Student: This site has a distinctive proline, right after a histidine at the start of a helix. It belongs to a stress responsive A/B barrel domain from Paracoccus, and the binder is a 70-residue minibinder.

The target sequence is MLRHIVMFNLKDGVARDDPRVDKAVRMIAALPDQIDSVVEAELGWDTSRKPHSLDYATLWKFHDAEGLARYSAHPAHLAVLEATRDIFDAKIADYLLTE

The starting binder is QSEAVRELMASLNEDELAKFKSYTPKQQEKIATIWYMAVNGAAVKDVERVLDNASKDNKDAVDDFFAQFQ

Modelled complex:
């Protein structure tokens, strides 16, 4: 199993209530229903608001690297990339699960 | 080079552009076509058909390029 983690910060000048942010988050939330290689997804806005906190977190699970590759190149995911590039900065971590 | 290639290149930052330029012209055209169809609302089945008809080399390049994103 593979864990794919994406953490987002809003870009400078982008407000949390910007309509583009709401649209992008809805598009991300729809991906598990559109992409059959997604085993699990958890999504959420940060509530801690620490100085080093990020804004929006996404956690994904795939069976293997092939499943992650199918997700990455999937047209629904590419539309998400387009919707997020002007409003979010992203940081990524990928790791193997022992199960 | 196609309009899809020009538009994709215009949307990439410096590191992403360098990675894109490391592919062959045929690979670049396939990557850009998949991206262009997706961002312009093409049906998932149509994009999948284009990928399924691509050579293994071009499919691998598409997967490798888009793996760098969220």
């Amino acid at each position: 199993m593979l864990r794919h983690i994406v953490m987002f910060n809003l870009k400078d000048g982008v407000a949390r209530d910007d309509p583009r942010v709401d649209k992008a988050v809805r598009m991300i939330a729809a991906l598990p229903d559109q992409i059959d290689s997604v085993v699990e997804a958890e999504l959420g806005w940060d509530t801690s608001r620490k100085p080093h906190s990020l804004d929006y977190a996404t956690l994904w699970k795939f069976h293997d690297a092939e499943g992650l590759a199918r997700y990455s190149a999937h047209p629904a995911h590419l539309a998400v990339l387009e919707a997020t590039r002007d409003i979010f900065d992203a940081k990524i971590a990928d790791y193997l699960l022992t199960e | 080079q196609s309009e899809a290639v020009r538009e994709l290149m215009a949307s990439l930052n410096e590191d992403e552009l360098a990675k894109f330029k490391s592919y062959t012209p045929k690979q670049q055209e396939k990557i850009a076509t998949i991206w262009y169809m997706a961002v312009n609302g093409a049906a998932v089945k149509d994009v999948e058909r284009v990928l399924d008809n691509a050579s293994k080399d071009n499919k691998d390049a598409v997967d490798d390029f888009f793996a760098q994103f969220q």

How do they meet?

Tutor: The structures and binding effects are all model predictions, so experiments might show something different. That proline, target P75, meets binder A38, V44 and V47. Binder F66 rests on target A73 and L78, while the binder's C-terminal residue, Q70, reaches a pocket between a helix and the sheet. Each round's edits go into the best binder so far, which we call the reference.

Student: How does binding shift, if at all, with Q70Y?

Tutor: It is predicted to shift sharply upward. The glutamine touches target V6, F8, L81 and A90, and hydrogen bonds to T84 and, through its backbone, H77. Tyrosine keeps all that and adds packing against T84 and I92. Its ring probably fills this greasy pocket better while still offering a polar tip. Q70Y enters the reference.

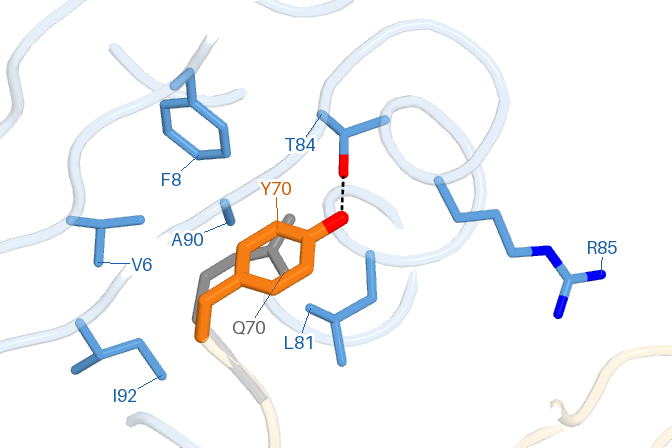
Q70Y beside target V6, F8, L81, T84 and I92, with the old side chain gray, the new one orange and target residues blue. In every panel, a dashed line is a polar contact in that particular model; only those that persist from model to model count as bonds in the text.

Student: If we make I34V, V47I and Y70F, do we lose affinity?

Tutor: Yes, predicted affinity falls steeply, and no reliable pose emerges. Phenylalanine lacks the hydroxyl that can bond to target T84. But the edits also shrink a side chain grazing target L78 and enlarge one against P75, so we can't assign blame.

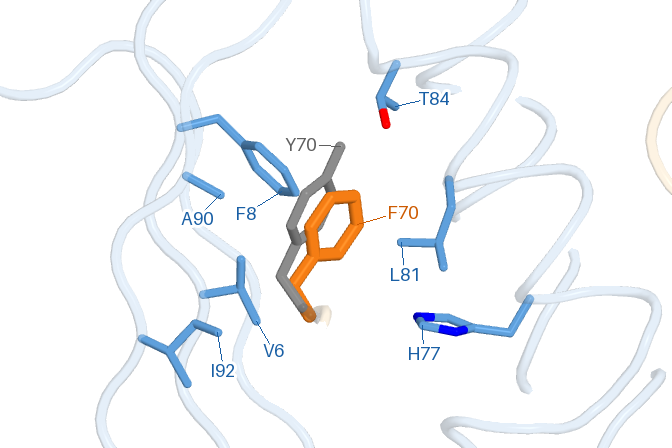
Y70F with target V6, F8, L81 and T84.

Student: Do A32G, V47N and Y70M reduce binding?

Tutor: Yes, a large reduction is predicted, with the binder's placement uncertain. Binder A32, in helix 3, has no lasting target contact. Asparagine brings a polar group to the spot facing target P75, and methionine gives up the ring and hydroxyl in the pocket. Either could be costly.

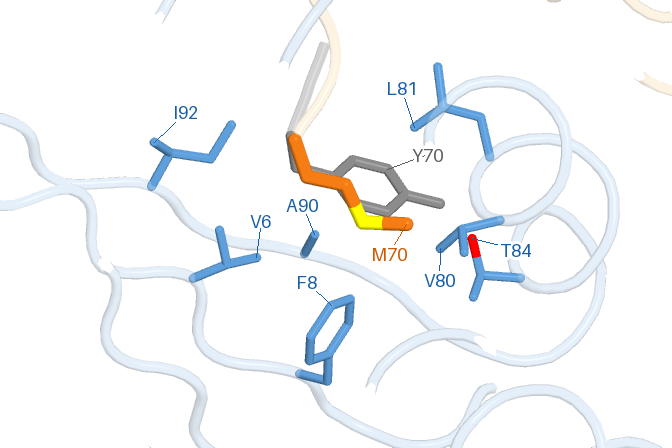
Y70M with target V6, F8, L81 and T84.

Student: Rank S11T, I34L and Y70W against the reference. Which binds more strongly?

Tutor: The reference, by a clear predicted margin. Tryptophan spreads farther, adding packing on target I28, H77 and V80, but loses the hydrogen bond to T84. Binder T11 leans on target R85 without serine's hydrogen bonds, and L34 still only grazes target L78. The lost bonds may outweigh the extra packing.

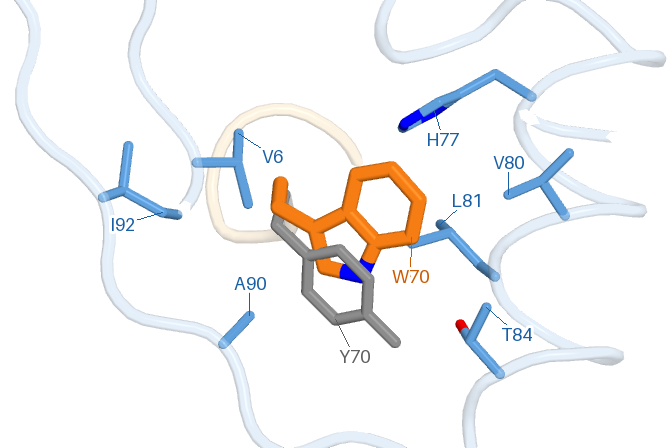
Y70W with target H77, V80, T84 and I92.

Student: Do S11T, I34H and A38R tend to improve or spoil binding?

Tutor: They are predicted to spoil it badly, leaving no trustworthy pose. The small binder A38 sits against target P75 and L78, where a long, charged arginine may not fit. Histidine also adds polarity near L78, though no edit is isolated.

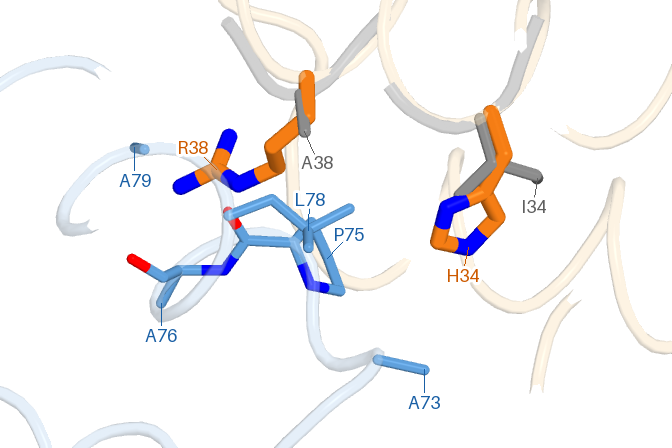
A38R and I34H, overlaid on the earlier design's pose, near target P75 and L78.

Student: Which way does binding move with S11A, I34E, A67Q and Y70M?

Tutor: Far downward in the prediction, and the complex is too uncertain to read new contacts. The edits remove the serine hydroxyl near target R85, put a charge near L78, lengthen a side chain by S72 and take tyrosine from the pocket. Several could contribute.

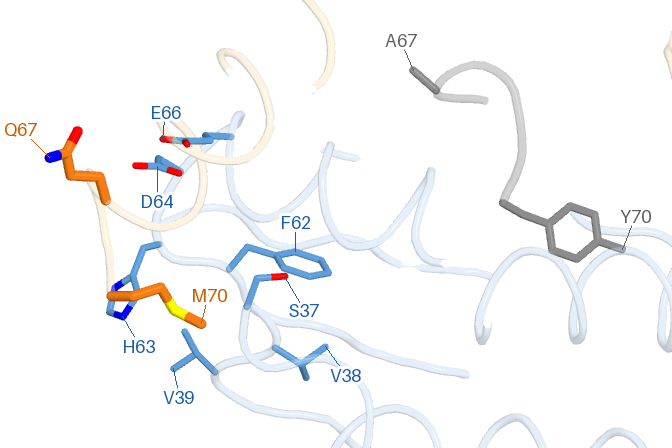
Y70M and A67Q, overlaid on the earlier design's pose, with target S37, V38, F62 and E66.

Student: Do S11T, V39A and F69Y cost us affinity?

Tutor: Yes, computed affinity drops a long way. Binder A39 still touches target E82, and Y69, in the tail, still touches L81, but T11 loses the hydrogen bonds to R85. Binder E48 gains contact with target H74 and P75, while A38 leaves P75 and V44 leaves H74. That suggests the binder sits differently around the proline.

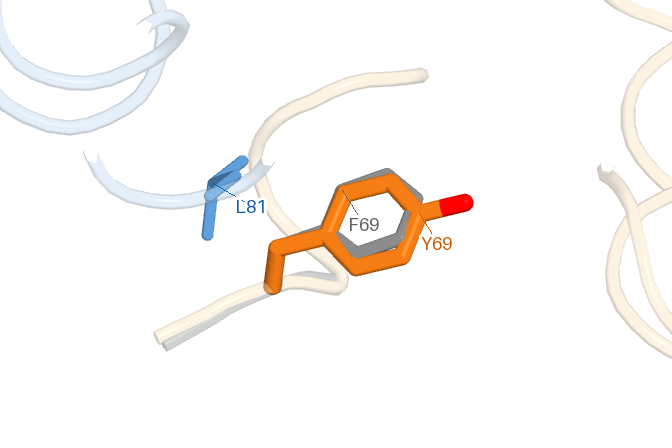
F69Y beside target L81.

Student: Is binding reduced by V39L, F66T and F69N?

Tutor: Yes, heavily, according to the prediction, which settles on no dependable pose. Binder F66 covers target A73 and L78, and F69 covers L81. Smaller polar residues would plausibly leave that hydrophobic surface bare, although the bulkier leucine near target E82 may matter too.

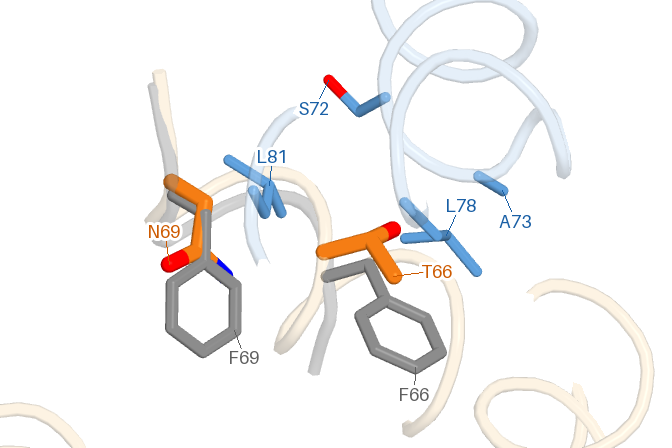
F66T and F69N with target A73, L78 and L81.

Student: Which binds more strongly, S11D or the reference?

Tutor: Neither; the predictions look about equivalent. In helix 1, aspartate keeps the backbone hydrogen bond to target R85, loses serine's other bond to it and sits near the like-charged E82. Meanwhile binder E16 gains a salt bridge with R85, so the effects may cancel. The reference keeps serine.

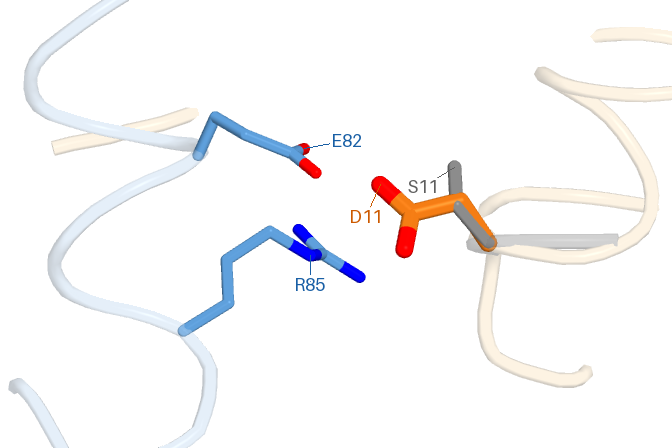
S11D with target E82 and R85.

Student: Do S11A, D63K and Y70Q help or harm binding?

Tutor: They are expected to harm it greatly. Binder K63 gains a salt bridge with target E66 and packs on A69, but A11 loses the bonds to R85, and glutamine gives up the packing on T84 and I92. Undoing the first round's gain probably accounts for much of this.

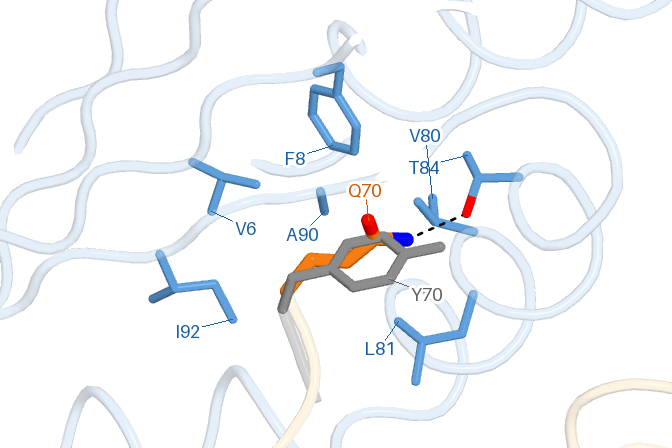
Y70Q with target V6, F8, T84 and I92.

Student: What shift do we get from V47I alone?

Tutor: A large downward one is predicted. Both side chains pack on target P75 from helix 4, so the contacts don't explain it. Perhaps the fit is too tight for an extra carbon. This edit could also account for the second round's loss, so that round says little about Y70F.

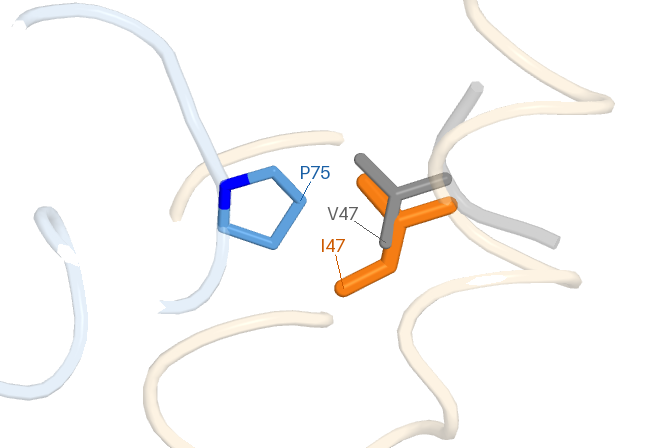
V47I against target P75.

Student: If we make K26E, K30I and A67Y, does affinity fall?

Tutor: No, we gain predicted affinity. Binder positions 26 and 30, in helix 3, make no steady contact before or after. In helix 5, alanine merely brushes target S72, whereas tyrosine lies on L68 and A69. Covering that nonpolar patch is a plausible cause, though it isn't isolated. All three edits join the reference.

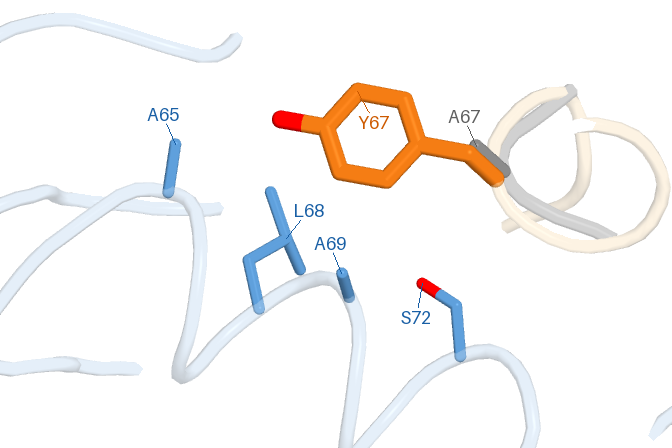
A67Y with target L68, A69 and S72.

Student: Does I34G reduce binding?

Tutor: Yes, the predicted reduction is large. Isoleucine only skims target A73 and L78, and glycine retains a slight touch on L78. Binder W35 now reaches target L81, and E48 reaches P75. Such light contacts hardly explain the loss; isoleucine may support the binder's own packing, and glycine can loosen a helix.

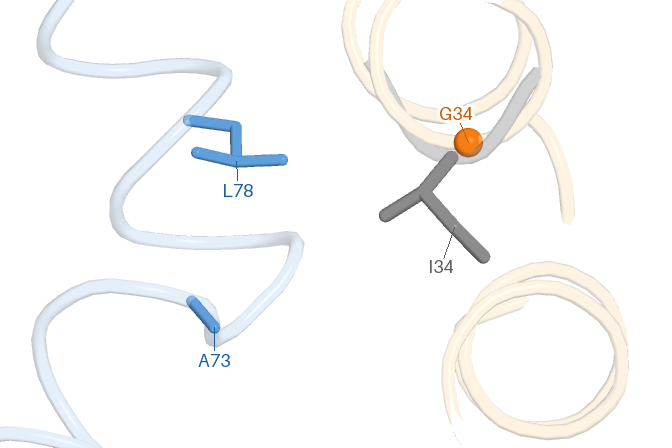
I34G near target A73 and L78.

Student: How do A32G, V44T and N58D rank against the reference?

Tutor: The variant appears stronger in the prediction. Binder T44 packs on target H74 and P75 just as valine does, and positions 32 and 58 make no steady contact either way. Threonine keeps valine's branched shape and may suit a histidine neighbor, but the contacts reveal no cause. All three are carried forward.

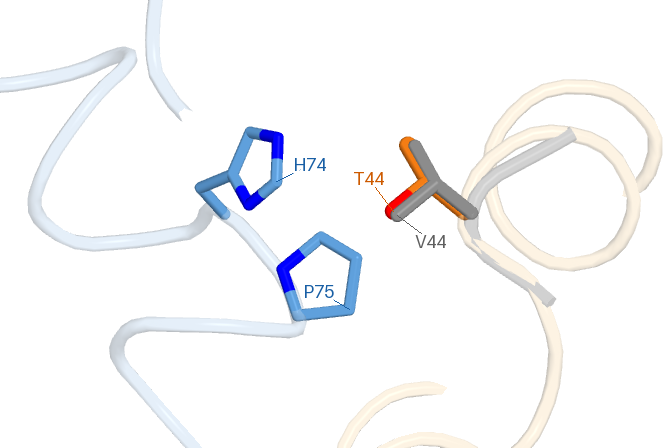
V44T with target H74 and P75.

Student: Do S11G, E48A, D60K and D63Y tend to improve or spoil binding?

Tutor: They tend to improve it, as modelled. Binder D63 scarcely reaches target A73, while tyrosine packs along A69, R70 and A73, extending helix 5's coverage. Glycine gives up the hydrogen bond to target R85, and positions 48 and 60 have no regular contact before or after. The new ring is the likeliest contributor, but the four arrive together and all stay in the reference.

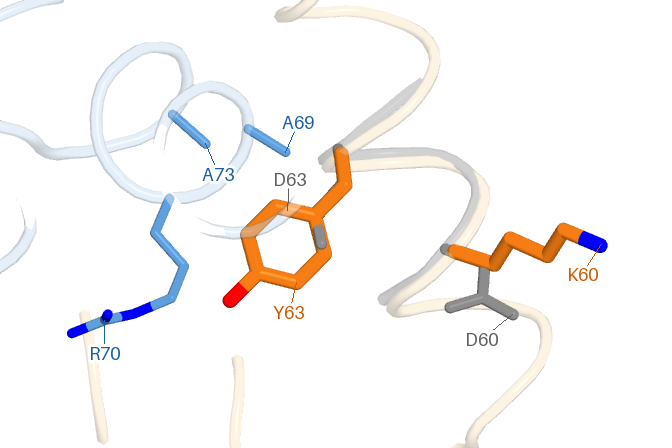
D63Y and D60K with target A69, R70 and A73.

Student: How does binding respond to Y70M by itself?

Tutor: It is predicted to drop sharply, with no convincing pose. Tyrosine packs on target V6, F8, L81, T84 and A90 and hydrogen bonds to T84. Methionine is hydrophobic too, so greasiness alone seems insufficient; the ring's shape, its hydroxyl or both probably matter.

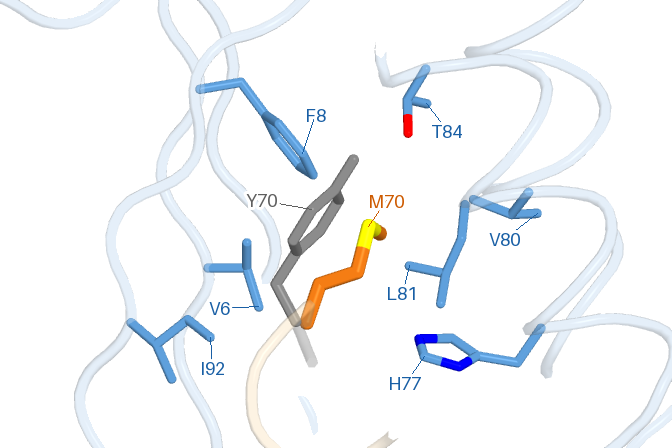
Y70M with target V6, F8, L81 and T84.

Student: Would we lose affinity with I34V, A38Q and V47L?

Tutor: Yes, a great deal in the prediction, and the pose is unresolved. Binder positions 38 and 47 both face target P75 and both grow, so crowding is a reasonable guess. Trimming binder I34 could add to it.

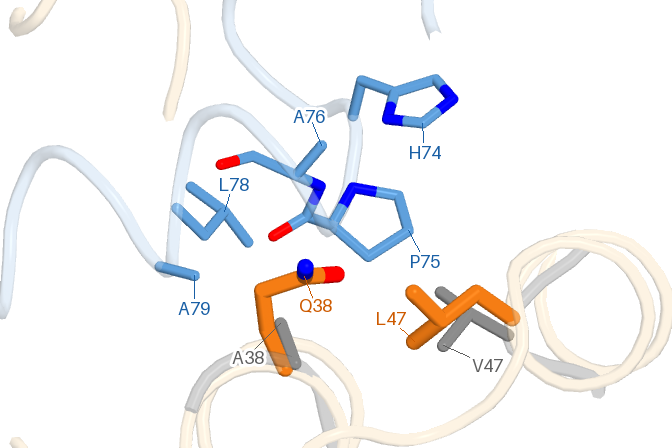
A38Q and V47L, overlaid on the earlier design's pose, near target H74, P75 and L78.

Student: Does V47I reduce binding in the current reference?

Tutor: Yes, again by a wide predicted margin. Isoleucine still touches target P75, as valine does, so the contacts offer no reason. Getting this result in two backgrounds strengthens the case for valine.

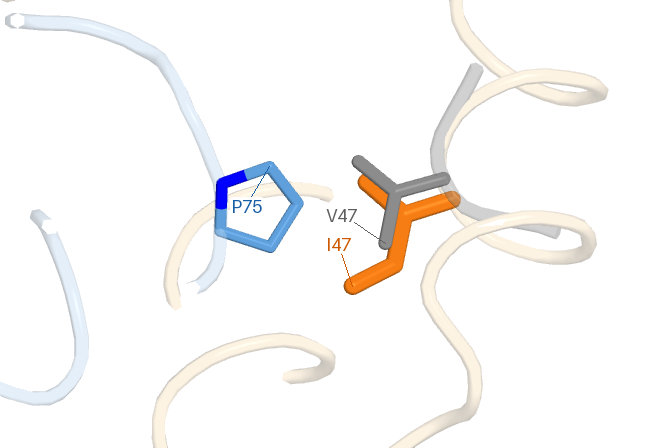
V47I beside target P75.

Student: Which is stronger, the reference or a variant with I34F, V47I, F66Q and Y67M?

Tutor: The reference is predicted to bind far more strongly, and the variant can't be placed reliably. It removes the rings covering target A73, L78, L68 and A69, and adds bulk at binder position 34. It also carries V47I, which is costly alone, so the others' shares are unknown.

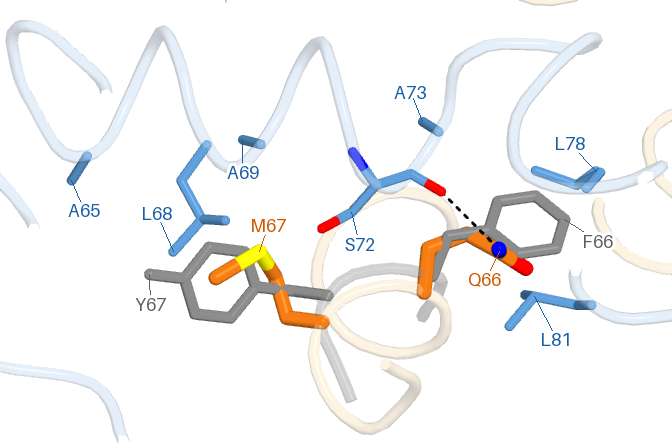
F66Q and Y67M with target L68, A69, A73 and L78.

Student: So which design is best overall?

Tutor: The one combining Q70Y with K26E, K30I and A67Y, then A32G, V44T and N58D, then S11G, E48A, D60K and D63Y. Its predicted binding is far better than the starting binder's, and its interface is modelled with confidence.

Its sequence is QSEAVRELMAGLNEDELAKFKSYTPEQQEIIGTIWYMAVNGAATKDVARVLDNASKDDKKAVYDFFYQFY

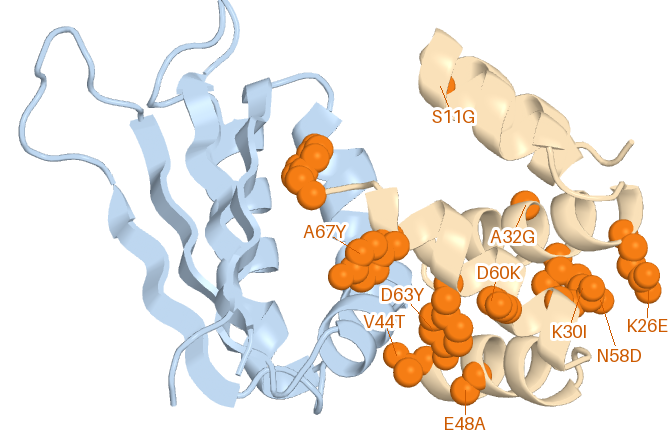
The whole final complex, with the target pale blue, the binder pale orange and side chains that differ from the start as orange spheres.

Student: What does this target want from a binder?

Tutor: Most clearly, the predictions favor tyrosine at binder position 70, filling the pocket of target V6, F8, L81 and A90 and hydrogen bonding to T84. Glutamine and methionine fare much worse there.

Around target P75, they favor compact side chains: binder A38, T44 and especially V47. Along the neighboring helical surface, they favor aromatic rings, with binder Y63 and Y67 over the stretch from target L68 to A73, F66 on A73 and L78, and F69 on L81, though the evidence for these comes from combined edits. Binder V39 rests on target E82, while serine's hydrogen bonding to R85 appears dispensable.

They argue against adding bulk at binder positions 38 and 47, swapping the rings at 66 and 69 for small polar residues, and stripping away binder I34, which seems to matter more than its light contact suggests.